The starting design is an antibody Fv modeled against a helical face of bacterial prephenate dehydrogenase.

Target sequence: MDTLLQQLDENLKELYRKALDADAILEQLQQQGQAKYQAVFAKDAGFKVESNRFMPYLAETAEQIAAMRHSQQFNTATLQRVVQQLQLLHKTLAELRIAVKA

Starting design: VH: EVQLVQSGAEVKKPGSSVKVSCKASGGYYGSFYLSWVRQAPGQGLEWMGVISSSSGTTNYAQKFQGRVTITADESTSTAYMELSSLRSEDTAVYYCARAMKFGLDLQIEYWGQGTLVTVSS VL: NFMLTQPHSVSESPGKTVTISCTRSSGSIGSNDVQWYQQRPGSAPTTVIYENKYRRSGVPDRFSGSIDSSSNSASLTISGLKTEDEADYYCQSSGSTEYIVVFGGGTKLTVL

Modelled complex:
């Protein structure tokens, strides 16, 4: 249990580093008129927050992990949702990095 | 980009209280942590305490326990720090600082511009 | 909790390299991530290094961070010193329990 929560925290830190860079890029693109004003993820992607930046989505996932740690109760549905959120964040950040390099 | 805008400078008499505000703009919502840090003239950074914006949980440095109160109002994206029983040694620049938390680790991302509080007779 | 000790001041010539230390008084330096902040006169601090070694976006790669378990310390290294690097530098860690922030005493860097 503590090992799982530690792995989730390390995953969040990796995403945090990538999200900082990605949000800086998105800010620059919007200032240059090269990116449309729109949410990063669709409403049905599994996030409650809606933002044109990555950091608010990461903060939502981090809050869920903090809640799991506080309760010290394993909930399979919550863990699946958190893992899906982490996977989507990693995938979309990687796609942005590739698109910007092109 | 997130900006933290603090209330203006204040001049206070010993024994009184001061309340400094810190307003976030640019999407400062969700699970953020806000610290207050002060810096006396010519001195280093001194941590005063932190609040979780989502839960309202606070923790204060022992030196300020009993004199400091940190609050947040999510509806206005504003946090406050109130310091009571002011003394001349409380003269300092007071900063708000937004952090992310990963387990025990708090990482300060953004700092407000600072608010000078002068305590003088 | 623990203290973080920094030298009060360091100085070096333009083009040279300086290292600013941050020594942890109890517990392992590796137990909590270390951040480094730069503060120019009259300004708020800004992040240069986070999570021991990562540069914040826009920070030149001549800034680097590291930790050393044998000396129980973190280090900020600035190579190719420029006059614009003249500032106060603070290390920061989190406490051994939740909701605690620990700052080093700060180091004034003078570029002669």
């Amino acid at each position: 249990m503590d090992t799982l929560l530690q792995q989730l925290d390390e995953n969040l830190k990796e995403l945090y580093r990538k999200a900082l860079d990605a949000d800086a890029i998105l800010e620059q693109l919007q200032q240059q008129g090269q990116a449309k004003y729109q949410a990063v993820f669709a409403k049905d992607a599994g996030f409650k927050v809606e933002s044109n930046r990555f950091m608010p989505y990461l903060a939502e996932t981090a809050e869920q992990i903090a809640a799991m740690r506080h309760s010290q109760q394993f909930n399979t549905a919550t863990l699946q949702r958190v893992v899906q959120q982490l996977q989507l964040l990693h995938k979309t950040l990687a796609e942005l990095r590739i698109a910007v390099k092109a | 980009e997130v900006q933290l805008v603090q209330s203006g400078a204040e001049v206070k008499k010993p024994g009184s209280s001061v309340k400094v505000s810190c307003k976030a703009s640019g999407g400062y919502y969700g699970s953020f942590y806000l610290s207050w840090v002060r810096q006396a003239p010519g001195q280093g950074l001194e941590w005063m305490g932190v609040i979780s914006s989502s839960s309202g949980t606070t923790n204060y440095a022992q030196k300020f326990q009993g004199r400091v109160t940190i609050t947040a109002d999510e509806s206005t994206s504003t946090a406050y720090m109130e310091l009571s029983s002011l003394r001349s040694e409380d003269t300092a620049v007071y900063y708000c600082a937004r952090a992310m938390k990963f387990g025990l680790d708090l990482q300060i991302e953004y700092w407000g511009q600072g608010t000078l509080v002068t305590v003088s007779s | 909790n623990f203290m973080l000790t920094q030298p009060h001041s360091v100085s070096e010539s333009p083009g040279k390299t300086v290292t600013i230390s941050c020594t942890r008084s109890s517990g392992s330096i590796g137990s909590n991530d270390v951040q480094w902040y730069q503060q120019r006169p009259g300004s708020a601090p800004t992040t240069v290094i986070y999570e021991n070694k990562y540069r914040r976006s826009g920070v030149p790669d001549r800034f680097s961070g590291s930790i050393d378990s044998s000396s129980n310390s973190a280090s900020l290294t600035i190579s190719g010193l420029k006059t614009e690097d003249e500032a106060d530098y603070y290390c920061q860690s989190s406490g051994s329990t939740e909701y605690i922030v620990v700052f080093g005493g700060g180091t004034k860097l003078t570029v002669l």

Numbering is sequential along each chain. In CDR-H3, heavy Met100, Phe102, Gln107 and Glu109 surround target Tyr16. Heavy Asp105 and light Asp33 form salt bridges with target Lys13, while light Glu51 pairs with target Arg17, which light Tyr50 and Tyr54 also contact. Heavy Ser31 and Ser54 meet target Glu63. All structures and effects on binding are computed, and none has been tested experimentally.

## Mutant 1

Changing heavy serine 31 to asparagine and light tyrosine 54 to proline is predicted to be strongly deleterious. Heavy Asn31 still rests against target Glu63, but the proline loses target Arg17, and light Tyr50 loses target Tyr16 and Leu20. Proline may distort CDR-L2 as well as removing an aromatic surface, although its effect is not isolated.

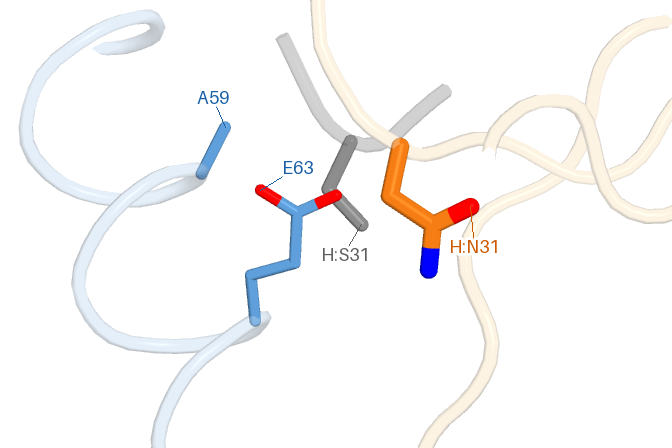
Heavy serine 31 to asparagine is shown with target Ala59 and Glu63, with the old side chain gray, the new one orange and target residues blue. Here and below, any dashes link polar atoms that lie close in one sampled model; some don't hold up in repeat predictions, and the text doesn't count them.

## Mutant 2

Heavy tyrosine 29 to serine, with heavy glutamate 109 to glutamine, is predicted to strengthen binding. Heavy Ser29 grazes target Val49, and heavy Gln109 keeps the contact with target Tyr16 without carrying a charge. Heavy Met100 gains target Met55 and light Ser57 hydrogen-bonds to target Asp21, while light Glu51 loses target Lys13. Neither edit can be credited alone, and both enter the parent sequence, the running best from which mutants are made.

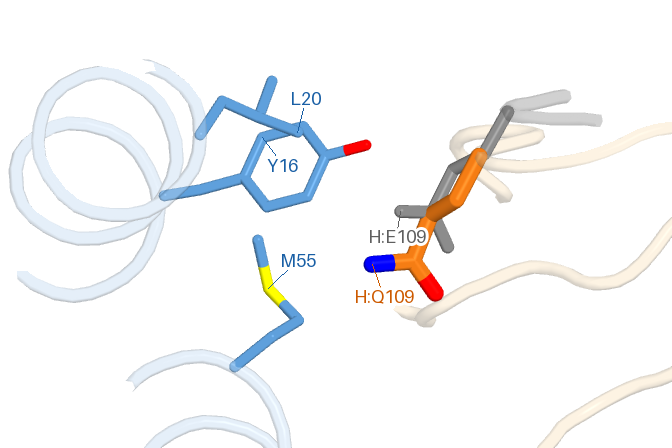
Heavy glutamate 109 to glutamine is shown with target Tyr16, Leu20 and Met55.

## Mutant 3

Heavy glutamine 107 to lysine and light glutamate 98 to serine give a poorer predicted binder. The lysine still lies against target Tyr16 but brings a positive charge close to target Lys13, suggesting repulsion. Light position 98 has no stable target contact in either form.

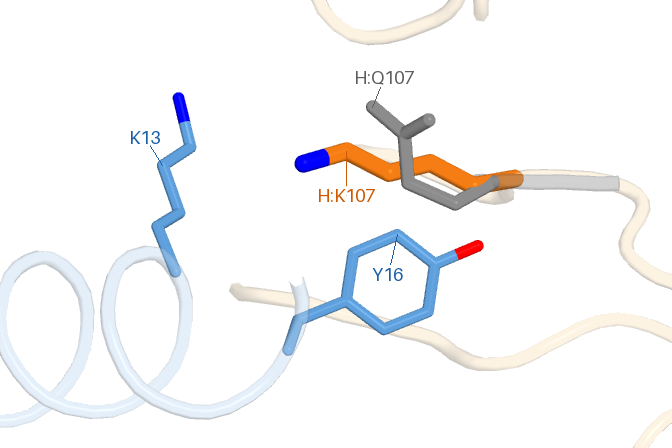
Heavy glutamine 107 to lysine appears with target Lys13 and Tyr16.

## Mutant 4

Together, heavy glycine 30 to methionine and light tyrosine 54 to aspartate are predicted to diminish binding sharply. The aspartate adds a salt bridge to target Arg17, while the methionine finds no lasting partner. Heavy Tyr33 loses its packing against target Glu63, and light Ser57 its bond to target Asp21. Charge pairing may be a poor substitute for an aromatic ring against arginine.

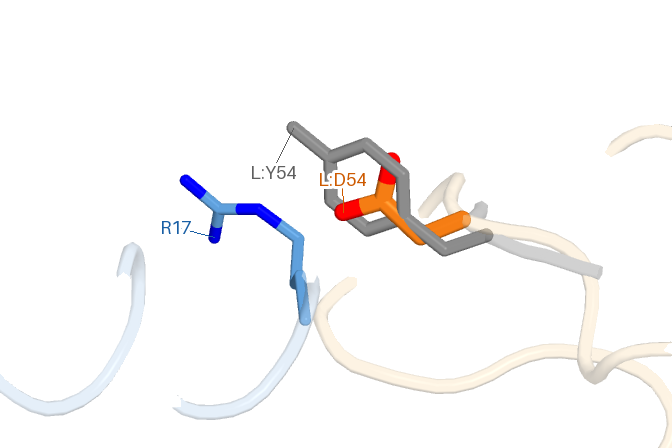
Light tyrosine 54 to aspartate is shown with target Arg17.

## Mutant 5

Paired instead with heavy serine 54 to alanine, light tyrosine 54 to aspartate is predicted to weaken binding. The salt bridge to target Arg17 forms again, and the same two contacts disappear elsewhere. Alanine, lacking a hydroxyl, touches target Glu63 without hydrogen bonding. The recurring decline suggests that light Tyr54 matters, though it is never replaced alone.

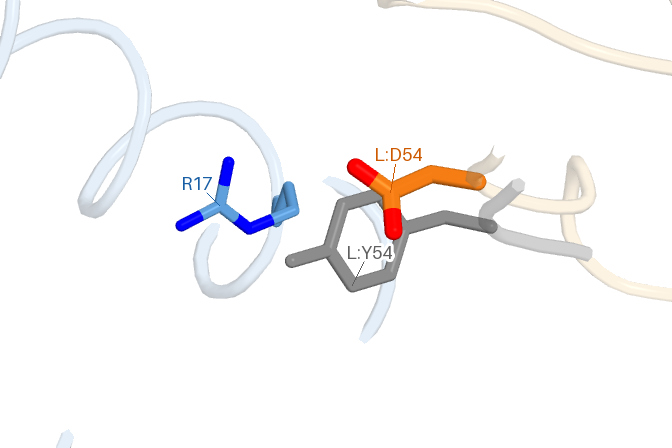
Target Arg17 is drawn beside the edit of light tyrosine 54 to aspartate.

## Mutant 6

Light arginine 56 to leucine and light serine 57 to alanine are predicted to be tolerated. Leucine takes over the arginine's packing against target Leu20, while alanine gives up the hydrogen bond to target Asp21. That bond therefore seems dispensable, but the parent sequence stays unchanged.

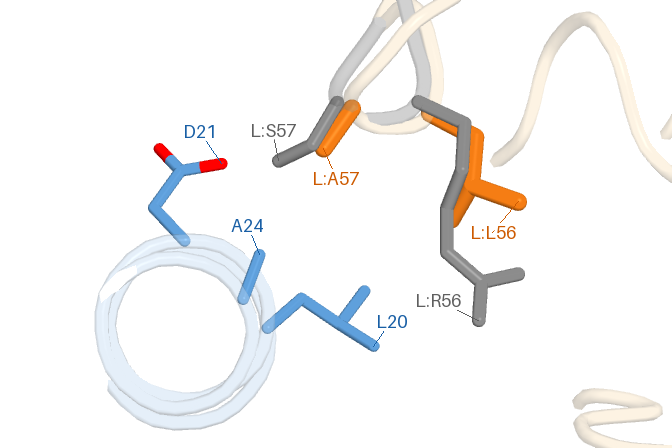
Light arginine 56 to leucine and serine 57 to alanine appear with target Leu20, Asp21 and Ala24.

## Mutant 7

Changing heavy glycine 30 to arginine and light glutamate 51 to alanine is predicted to be damaging. The new arginine makes no persistent target contact, and alanine forfeits both the packing and the salt bridge with target Arg17. Losing this charge pair is a plausible cause, although heavy Tyr33 also releases target Glu63.

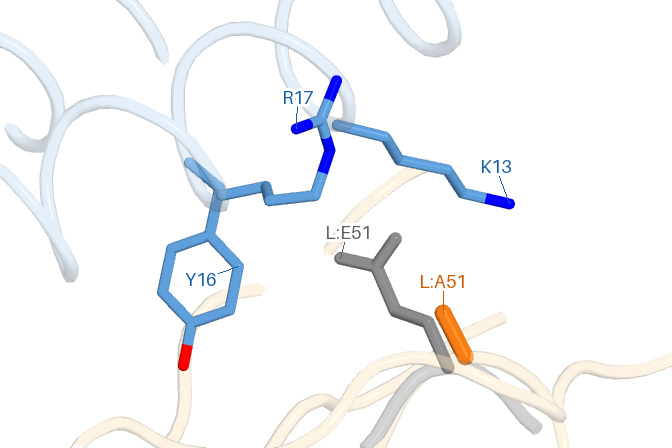
Light glutamate 51 to alanine is shown with target Lys13, Tyr16 and Arg17.

## Mutant 8

Light aspartate 33 to tryptophan, with light tyrosine 99 to serine, yields a far poorer predicted binder. In the parent sequence, light Asp33 pairs with target Lys13, whereas light Tyr99 has no stable target contact. The mutant cannot be placed reliably on the target, so blaming the bulky, uncharged tryptophan remains conjecture.

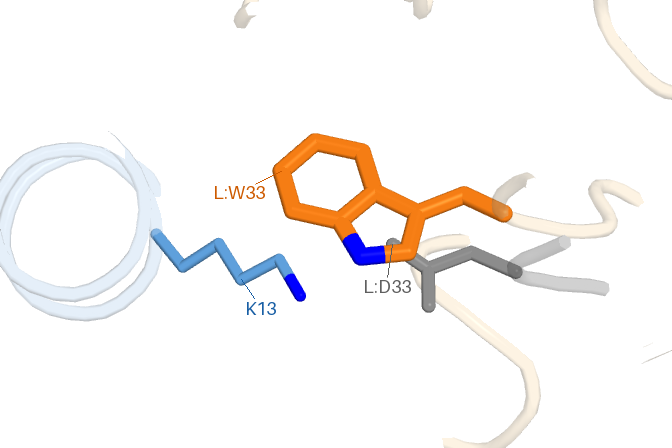
Light aspartate 33 to tryptophan appears with target Lys13.

## Mutant 9

Heavy threonine 57 to aspartate and light arginine 56 to proline are predicted to be neutral. The aspartate only brushes target His70. Proline gives up target Leu20, and light Ser57 loses its bond to target Asp21, again suggesting that this end of CDR-L2 contributes little.

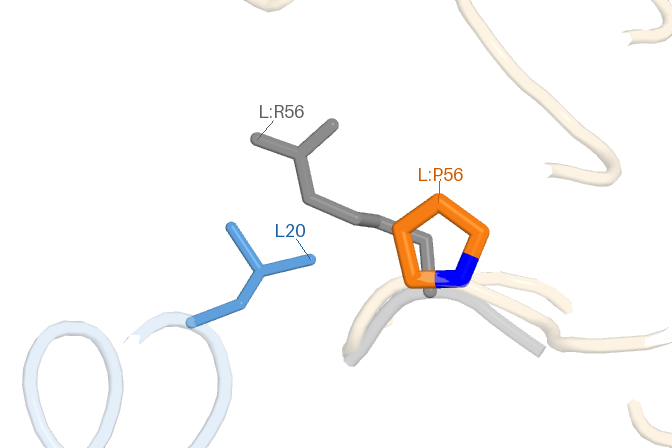
Light arginine 56 to proline is shown with target Leu20.

## Mutant 10

The combination of heavy aspartate 105 to tryptophan and light glutamate 98 to tyrosine is predicted to weaken binding greatly. Neither aromatic side chain settles on the target, and the salt bridge from heavy position 105 to target Lys13 disappears. Added bulk or the removal of two negative charges may matter more than that one contact.

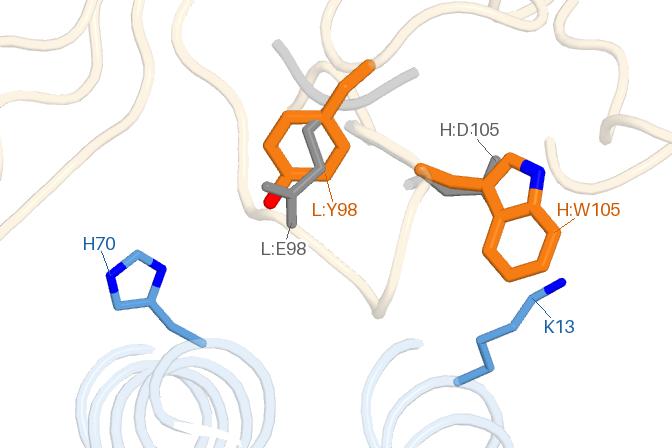
Heavy aspartate 105 to tryptophan and light glutamate 98 to tyrosine appear with target Lys13 and His70.

## Mutant 11

Heavy leucine 106 to tyrosine, with heavy glutamine 109 back to glutamate, leaves predicted binding essentially unchanged. Heavy position 106 still lacks a stable target contact, and glutamate meets target Tyr16 as glutamine does. Heavy position 109 thus appears to accept either, and the parent sequence keeps glutamine.

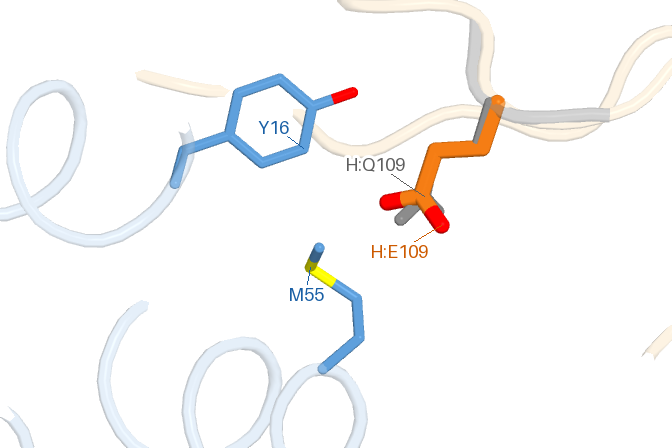
Heavy glutamine 109 to glutamate is shown with target Tyr16 and Met55.

## Mutant 12

Changing heavy serine 52 to histidine and heavy aspartate 105 to glutamate is predicted to boost binding. The larger histidine reaches from CDR-H2 to pack against and hydrogen-bond with target Glu63, as heavy Ser54 loses its own bond there. Heavy Glu105 no longer holds target Lys13, which light Glu51 now touches, so a salt bridge from heavy position 105 appears inessential. Both edits join the parent sequence, with their separate contributions unresolved.

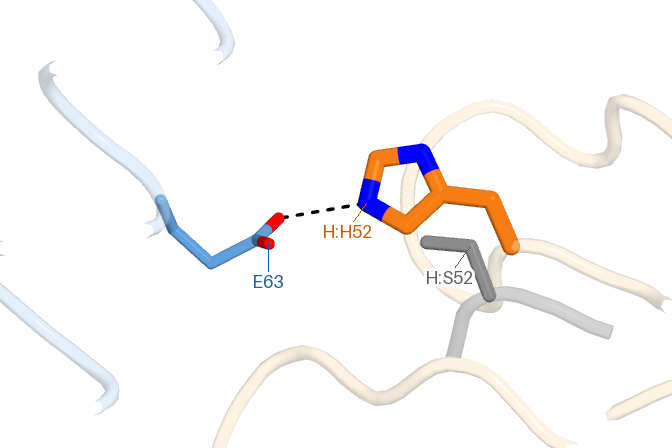
Heavy serine 52 to histidine appears with target Glu63.

## Mutant 13

Heavy serine 31 to valine and heavy methionine 100 to phenylalanine are predicted to be neutral. Valine preserves the contact with target Glu63. Phenylalanine covers the same hydrophobic patch as methionine (target Met55, Leu58, Ala59 and Ala62) and adds target Tyr16, while light Glu98 gains a hydrogen bond to target His70. These additions bring no evident advantage, and neither edit is kept.

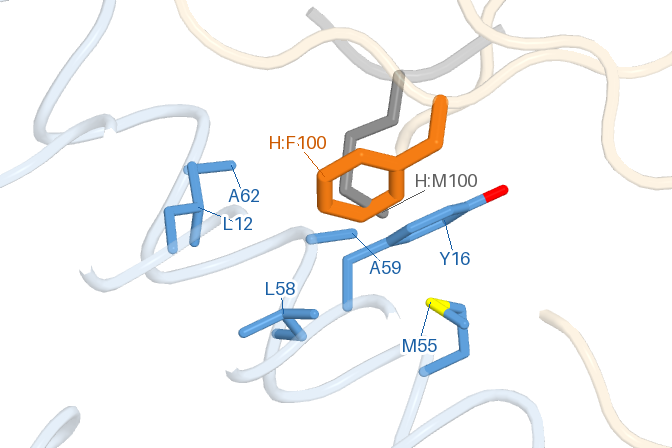
Heavy methionine 100 to phenylalanine is shown with target Leu12, Tyr16, Met55, Leu58, Ala59 and Ala62.

## Mutant 14

Heavy tyrosine 33 to valine, with heavy leucine 104 to tyrosine, is predicted to be beneficial. Heavy Val33 only skims target Glu63, as the tyrosine does, and heavy Tyr104 makes a glancing contact with target Arg69. Heavy Met100 regains target Tyr16, hinting at an indirect effect on CDR-H3, but the edited residues' contacts do not explain the gain. Both edits pass into the parent sequence.

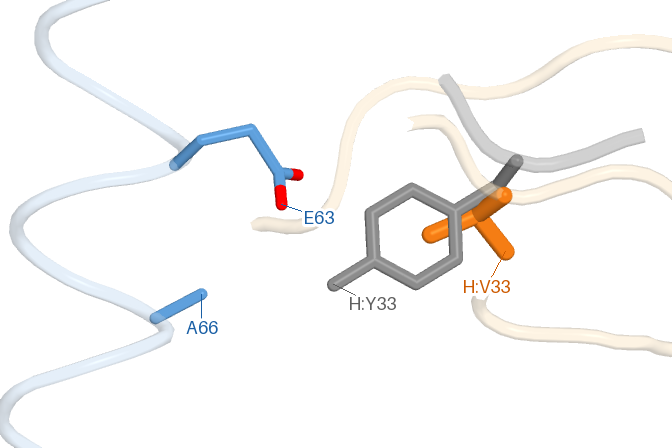
Heavy tyrosine 33 to valine appears with target Glu63 and Ala66.

## Mutant 15

Heavy lysine 101 to arginine and light glutamate 98 to aspartate are predicted to be tolerated, without benefit. The aspartate has no lasting target contact, while arginine forms a salt bridge with target Glu63 and rests on target Ala66. The hydrogen bond to target Glu63 shifts from heavy His52 to heavy Ser54, and heavy Tyr28 and Ser31 lose packing contacts. Gains and losses seem to cancel, and the parent sequence stands.

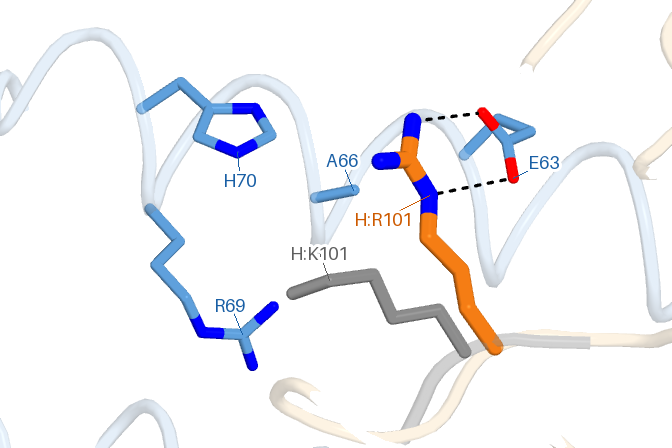
Heavy lysine 101 to arginine is shown with target Glu63, Ala66, Arg69 and His70.

## Mutant 16

Combining heavy methionine 100 to phenylalanine with heavy lysine 101 to arginine is predicted to be deleterious. Phenylalanine adds target Leu12 and arginine again pairs with target Glu63, but the same losses recur at heavy Tyr28, Ser31 and His52. Each edit also occurs in a neutral mutant, so two adjacent, enlarged side chains may be harder to accommodate than one.

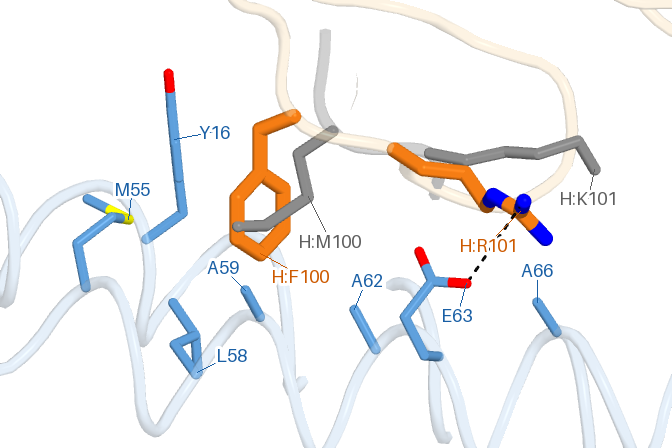
Heavy methionine 100 to phenylalanine and lysine 101 to arginine appear with target Tyr16, Met55, Leu58, Ala59, Ala62, Glu63 and Ala66.

## The final design

Mutant 14 is the best overall and a far better predicted binder than the starting design. Its six edits all lie in the heavy chain: tyrosine 29 to serine, tyrosine 33 to valine, serine 52 to histidine, leucine 104 to tyrosine, aspartate 105 to glutamate and glutamate 109 to glutamine.

Final design: VH: EVQLVQSGAEVKKPGSSVKVSCKASGGYSGSFVLSWVRQAPGQGLEWMGVIHSSSGTTNYAQKFQGRVTITADESTSTAYMELSSLRSEDTAVYYCARAMKFGYELQIQYWGQGTLVTVSS VL: NFMLTQPHSVSESPGKTVTISCTRSSGSIGSNDVQWYQQRPGSAPTTVIYENKYRRSGVPDRFSGSIDSSSNSASLTISGLKTEDEADYYCQSSGSTEYIVVFGGGTKLTVL

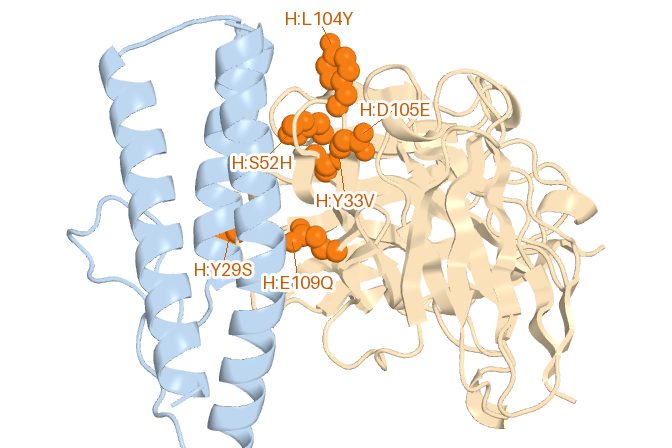
The final complex shows the target in pale blue and the binder in pale orange, with side chains that differ from the start as orange spheres.

The predictions favor a binder that surrounds target Tyr16 and covers the neighboring hydrophobic patch, using nonpolar side chains at heavy positions 100 and 102 together with light Tyr50. They favor acidic residues at light positions 33 and 51, opposite target Lys13 and Arg17, an aromatic ring at light position 54, and a hydrogen-bonding partner for target Glu63 such as heavy His52. Light positions 56 and 57 appear permissive.

Because every mutant carries two edits, these assignments remain inferences. Within that limit, the predictions argue against positive charge near target Lys13, tryptophan in place of the acids at light position 33 or heavy position 105, proline or aspartate at light position 54, and enlarging heavy positions 100 and 101 together.